Biochemist: An exposed leucine sits beside a lysine on a helix of our target, a signal transduction protein from Nitrospinaceae.

The target sequence is MESIESQMTTPVINIYSEATAKEAAQLMKEKRIGSLLIKGYEGYVGIVSEKDLLYKVVGEDLPPNTVRLSSIMTESILSIEKTASSSKASILMLKYKINHLAITENDDIVGILSIKDLVHTKEKQSS

The starting 81-residue minibinder is SEEDEEALELLEEMAELFPELRGVIDERIKSGEDLKRILDDFTKMFPKVILAAVEFGLSDEEVQELMEEKVEEMERRRRRR

This is the structural model for those sequences.
């Protein structure tokens, strides 16, 4: 059974909640990632995805440099322990209709698992 | 075994969360198939459903329909082996 730890994206890429949507998009482009953990005063306070930027900024015709991440982020960070199976992660993603989970170790966020991490592994094993 | 107990627990949780899967899950368990294989088959299918649901903003009903379609496809492939 495949573990989440072997499939998750590390290191954790994050940005402060006071940053703009433009800065988030630039960081996503530079690091080639589709989501960012949002850092506040006392740790992580939310998550923002490419879909948030598309729907809540571009789709609302808002200038990206005027939109703070605190106003568009998802404040509830769904997470799963790094030792859990990829099967459990897939069940959670389907239940909540999300394509990413924060990965924890002893309550600390140490990575992000995306749905692409799960799909990519299976497609490469053909032939 | 401990792995079999975990697989059964996850399969039961899956059937409770997604009632449309209950029949196929129960049938495969009753046939004596390896529990981990059953779990792996369903969870390999889930990412494709999740991607579509998120990308296209599918309703719960549309997710259910897509899931039923993918299960049917999965079962056809399994029987051909």
């Amino acid at each position: 059974m495949e573990s989440i730890e072997s499939q998750m994206t590390t290191p954790v890429i994050n940005i402060y909640s006071e940053a703009t949507a433009k800065e988030a998009a630039q960081l996503m482009k530079e690091k080639r990632i589709g989501s960012l953990l949002i850092k506040g005063y006392e740790g992580y306070v939310g998550i923002v995805s490419e879909k948030d930027l598309l729907y809540k900024v571009v789709g609302e015709d808002l200038p990206p440099n005027t939109v703070r991440l605190s106003s568009i982020m998802t404040e509830s960070i769904l997470s799963i322990e790094k030792t859990a199976s990829s099967s459990k992660a897939s069940i959670l993603m389907l239940k909540y209709k999300i394509n990413h989970l924060a990965i924890t170790e002893n309550d600390d966020i140490v990575g992000i698992l995306s749905i692409k991490d799960l799909v990519h592994t299976k497609e490469k094993q053909s032939s | 075994s401990e792995e079999d107990e975990e697989a059964l627990e996850l399969l039961e949780e899956m059937a409770e969360l997604f009632p449309e899967l209950r029949g196929v899950i129960d049938e495969r368990i009753k046939s004596g198939e390896d529990l981990k294989r059953i779990l792996d088959d369903f969870t390999k299918m889930f990412p494709k459903v999740i991607l579509a649901a998120v990308e296209f903003g599918l309703s719960d009903e549309e997710v259910q329909e897509l899931m039923e379609e993918k299960v049917e496809e999965m079962e056809r492939r399994r029987r051909r082996r």

How does the binder meet that leucine?

Structural biologist: It surrounds target L94 with F18, F46, V49, I50 and M67. The binder's third helix reaches on toward target I115 and V119, while its first lies against target K88, I91 and K95. All structures and binding effects here come from a prediction model, not from laboratory measurement.

Biochemist: The first candidate mutates the binder with D41→N, L51→Q and A53→R. What happens?

Structural biologist: The modelled interface improves, so this becomes the parent for further mutations. Where alanine has no lasting contact, R53 hydrogen-bonds to target N99 and the backbone of M93 and I98, and rests against K97. Arginine suits exposed backbone carbonyls, but its contribution isn't isolated: the pose shifts, and position 51 trades target I115 for V119. Position 41 stays unengaged.

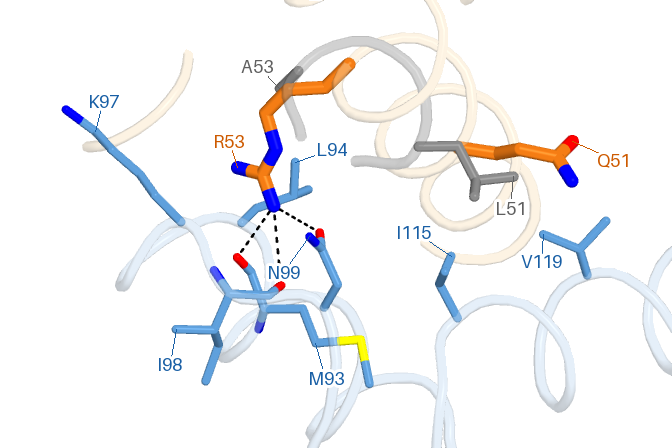
A53→R and L51→Q, with old side chains gray, new ones orange, and target residues including M93, I98 and N99 blue. Only one of the repeated predictions is pictured each time, with dashes for its possible hydrogen bonds; some don't hold up in repeat predictions, and the text doesn't count them.

Biochemist: What about E6→L, K48→M and V49→T?

Structural biologist: That candidate scores far below the parent. Position 6 loses a salt bridge to target K88, position 49 loses its light touch on L94, and position 48 still grazes V119. Those modest changes don't fully explain the drop.

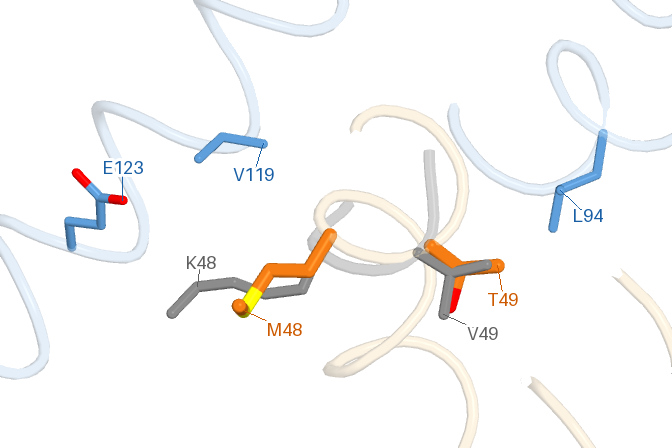
K48→M and V49→T with target L94, V119 and E123.

Biochemist: And F46→W, P47→V and D60→Q?

Structural biologist: The prediction is about level, so the parent stays. W46 keeps phenylalanine's packing against target S90, I91 and L94, adding a hydrogen bond to the S90 backbone. V47 covers the same residues as proline, while Q60 gives up the salt bridge to target K97. Gains and losses may cancel.

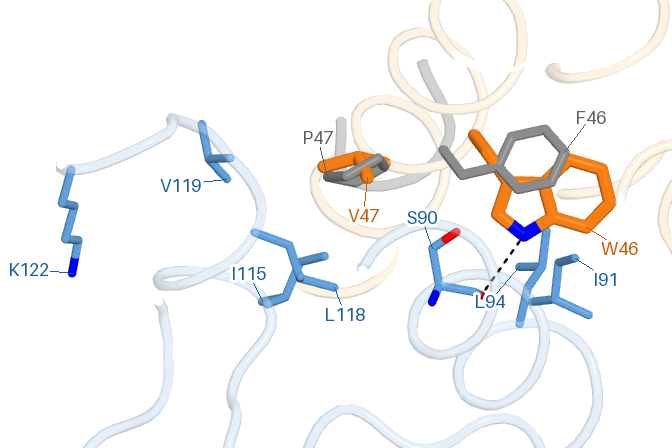
F46→W and P47→V with target S90, I91, L94, L118 and V119.

Biochemist: What does P47→I do alone?

Structural biologist: It is expected to help, and is carried forward. Proline meets target L118 and V119; isoleucine also reaches I115 and K122. The larger, branched side chain probably fills this mostly hydrophobic patch better, and replacing proline may also steady the helix.

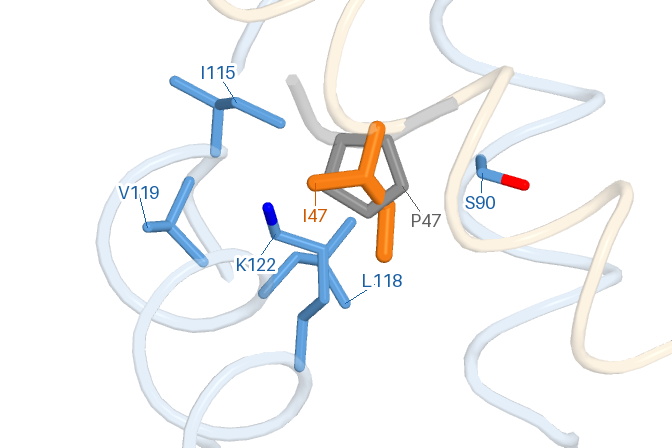
P47→I with target I115, L118, V119 and K122.

Biochemist: How do L10→A, K36→R and L39→H fare?

Structural biologist: They bring a large predicted loss and are dropped. A10 no longer reaches target K88 and I91, while H39 only brushes S87, where leucine lies against both M1 and S87. Position 36 remains out of contact. The pose shifts, suggesting that one or both leucines help seat the binder.

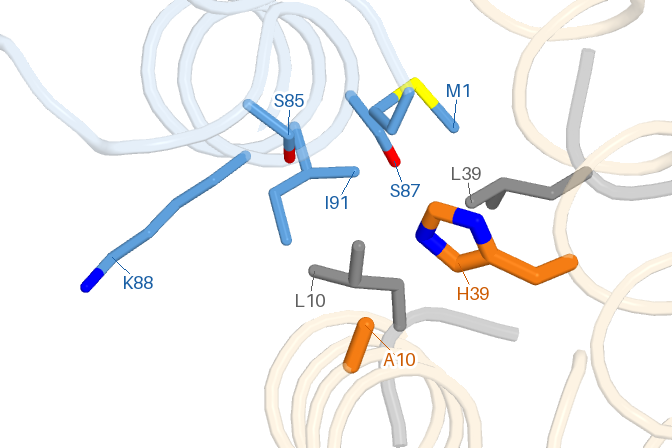
L10→A and L39→H with target M1, S87, K88 and I91.

Biochemist: What follows from E6→A, E13→H and I50→S?

Structural biologist: Little changes in the prediction, and the parent stands. H13 loses the salt bridge to target K88, and S50 merely skims M93, L94 and I115, which isoleucine presses against. Position 6 is peripheral either way. Apparently those contacts are dispensable in this combination.

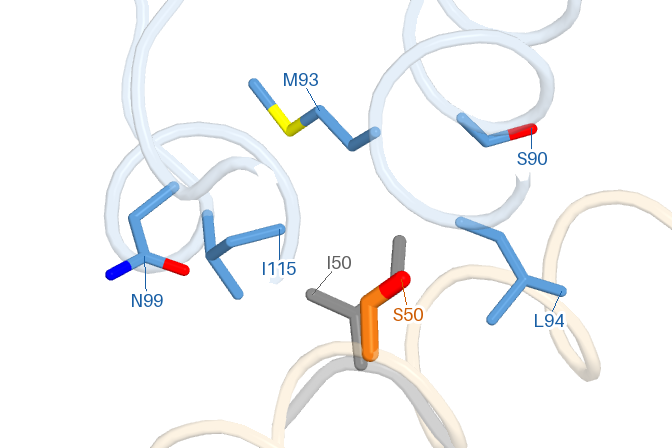
I50→S with target S90, M93, L94 and I115.

Biochemist: And I50→G by itself?

Structural biologist: It scores alongside the parent and isn't adopted. Glycine surrenders most of isoleucine's packing, while binder V49 settles against target L94. A neighbour may thus compensate for a side chain that looks important.

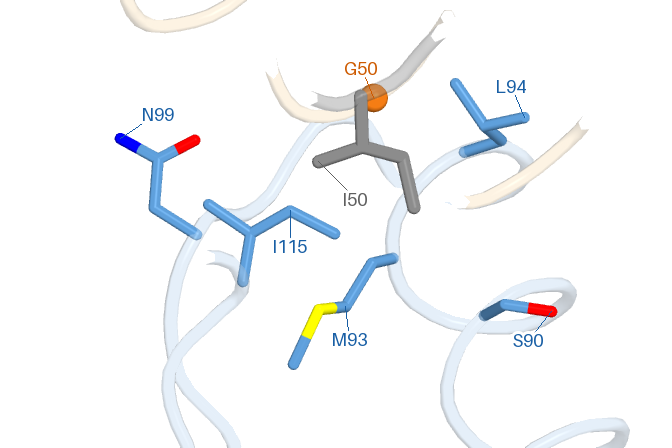
I50→G with target M93, L94 and I115.

Biochemist: What about K44→L?

Structural biologist: The modelled interface holds steady, with no change of parent. Leucine lies against target K122, which lysine only grazes, but closer contact and removal of a like charge bring no clear benefit.

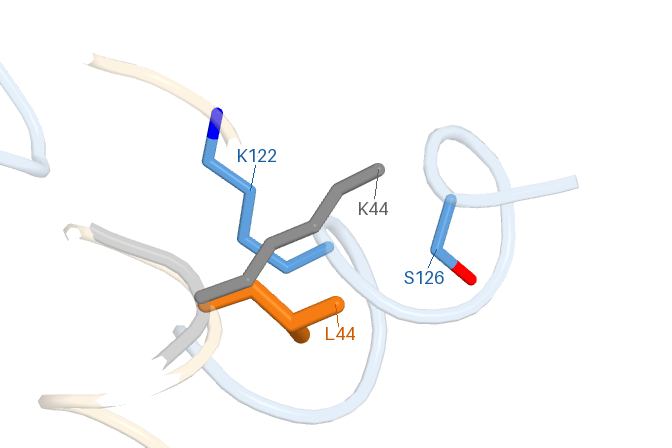
K44→L with target K122 and S126.

Biochemist: How does the candidate with L10→M, F46→I and R53→N compare?

Structural biologist: It comes out far behind in the prediction and is discarded. M10 and I46 both lose target I91. Asparagine is polar but much shorter than arginine, and the hydrogen bonds to target M93, I98 and N99 vanish. Either region could account for the damage.

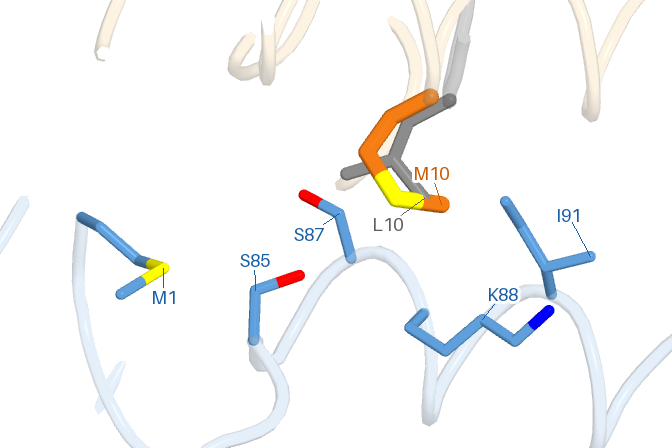
L10→M with target S87, K88 and I91.

Biochemist: What does V54→H do?

Structural biologist: It makes no clear predicted difference, so valine stays. Valine contacts target N99; histidine hydrogen-bonds to it, reaches K51 and I115, and adds a backbone hydrogen bond with K51. The cost of stripping water from polar groups may offset those bonds.

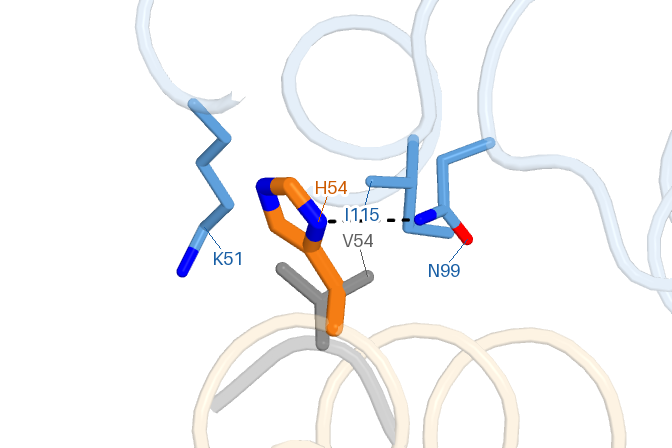
V54→H with target K51, N99 and I115.

Biochemist: And K44→L, I50→G and V54→Y together?

Structural biologist: They give a predicted gain and form the new parent. Y54 extends beyond target N99 to K51, H100, I115 and K116, plausibly because a broad ring suits lysine stems and nonpolar surface. G50 sheds packing, while L44 and binder D40 now engage target H120. Since the other mutations are neutral singly, tyrosine is the likeliest contributor, though it may depend on their company.

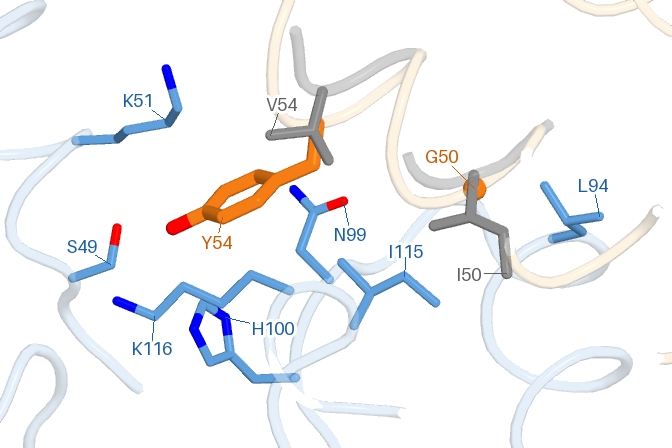
V54→Y and I50→G with target K51, N99, H100, I115 and K116.

Biochemist: What comes of N41→E, L44→G and Q51→L?

Structural biologist: The prediction is roughly a tie, and the parent is kept. L51 exchanges glutamine's hydrogen bonds to the target backbone at I115 and L118 for contact with V119. E41 is unengaged, and G44 and binder D40 lose target H120. A new salt bridge from binder E55 to target K116 may compensate.

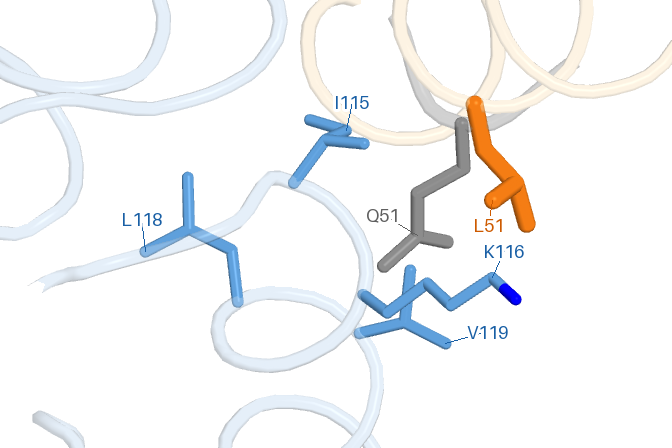
Q51→L with target I115, L118 and V119.

Biochemist: How about E13→Y, V49→M and R53→I?

Structural biologist: The modelled interface deteriorates, so none is retained. Isoleucine's side chain cannot donate arginine's hydrogen bonds and only brushes target L94. Y13 loses the salt bridge to target K88, while M49 keeps L94. Because losing that bridge is tolerated in an earlier candidate, I suspect position 53.

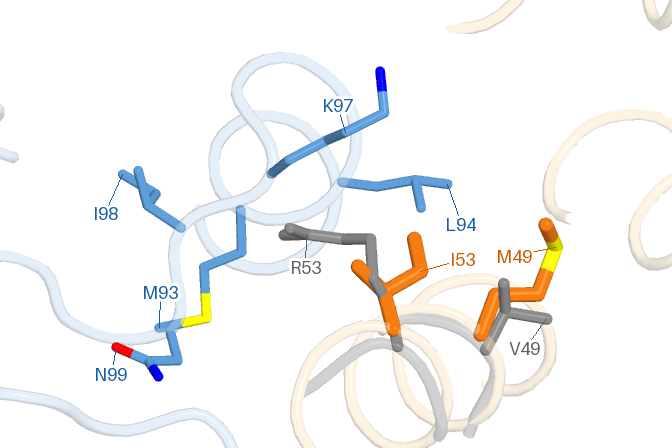
R53→I and V49→M with target M93, L94, I98 and N99.

Biochemist: What does E55→S change?

Structural biologist: Essentially nothing in the prediction, and the parent remains. Both side chains just skim target K51, so there seems little to lose.

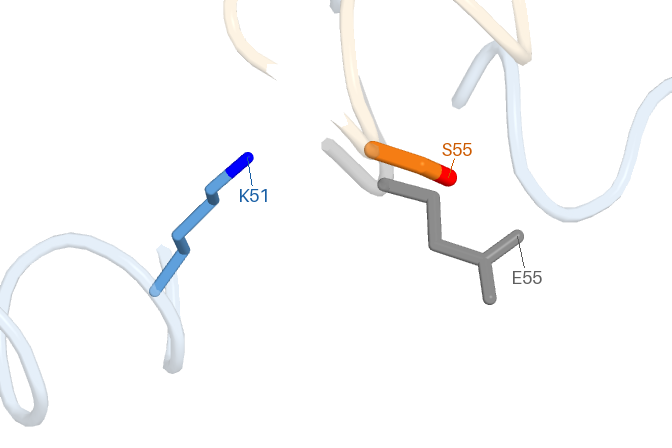
E55→S with target K51.

Biochemist: And E55→W?

Structural biologist: It also scores level and is set aside. Tryptophan leans on target K116 instead of grazing K51, but that contact may be too exposed to matter.

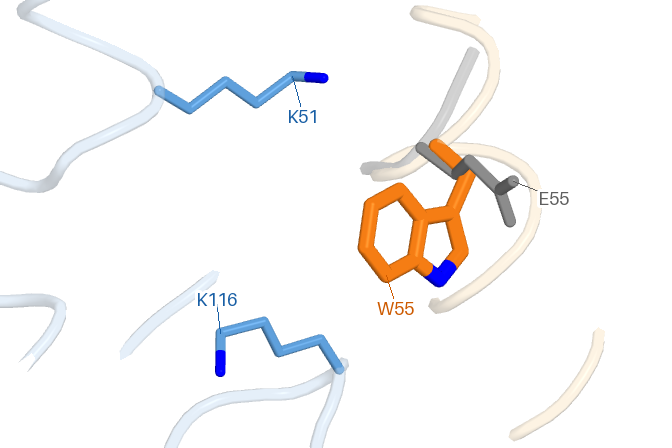
E55→W with target K51 and K116.

Biochemist: What happens with E13→R, G50→S and Y54→R?

Structural biologist: That combination is expected to hurt. R54 brings positive charge near target K51 and loses tyrosine's contacts with H100, I115 and K116. R13 forfeits the salt bridge to target K88, while S50 meets I115. Repulsion and lost packing are plausible causes, though neither is isolated.

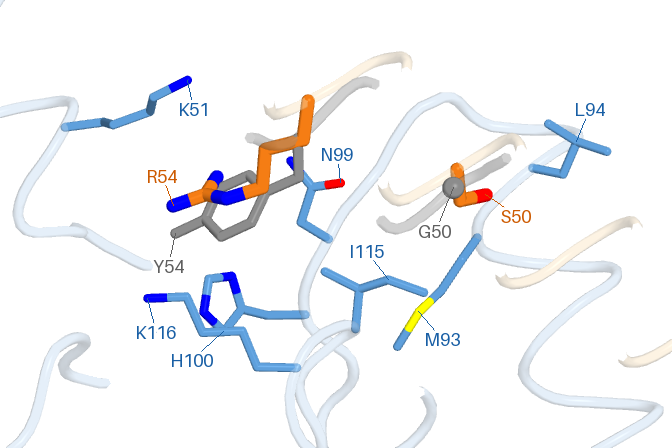
Y54→R and G50→S with target K51, N99, H100, I115 and K116.

Biochemist: Which design is best overall?

Structural biologist: The standing parent, which comes out far ahead of the start, with a confidently predicted interface. It carries D41→N, K44→L, P47→I, I50→G, L51→Q, A53→R and V54→Y.

Its sequence is SEEDEEALELLEEMAELFPELRGVIDERIKSGEDLKRILDNFTLMFIKVGQARYEFGLSDEEVQELMEEKVEEMERRRRRR

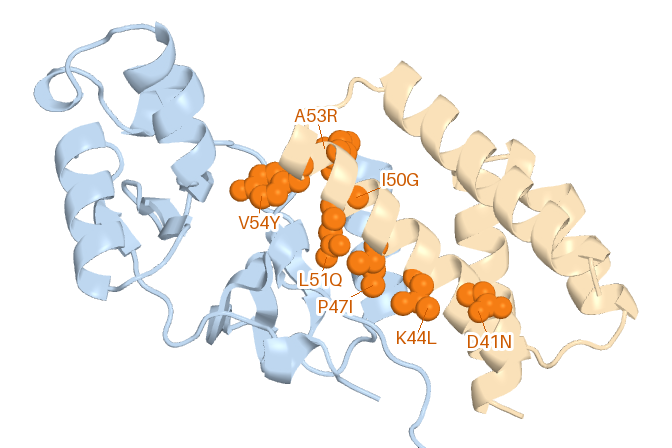
The whole final complex, with the target pale blue, the binder pale orange and side chains that differ from the start as orange spheres.

Biochemist: So what does this target want from a binder?

Structural biologist: The predictions favor hydrophobic cover along the target helix from S87 to L94, supplied by binder L10, L39 and F46 with their neighbours. They favor isoleucine at 47 against target L118 and V119, the only gain traced to a single mutation. Combined mutations point to a long hydrogen-bond donor, R53, for the target backbone at M93 and I98, and a broad aromatic, Y54, beside target N99 and H100.

Binder positions 44, 50 and 55 tolerate varied side chains, and extra contacts alone guarantee nothing. The predictions disfavor combinations that remove R53, strip the leucines at 10 and 39, or put positive charge at 54 beside the target's lysines. The combination of E6→L, K48→M and V49→T is also best avoided, although the reason is unclear.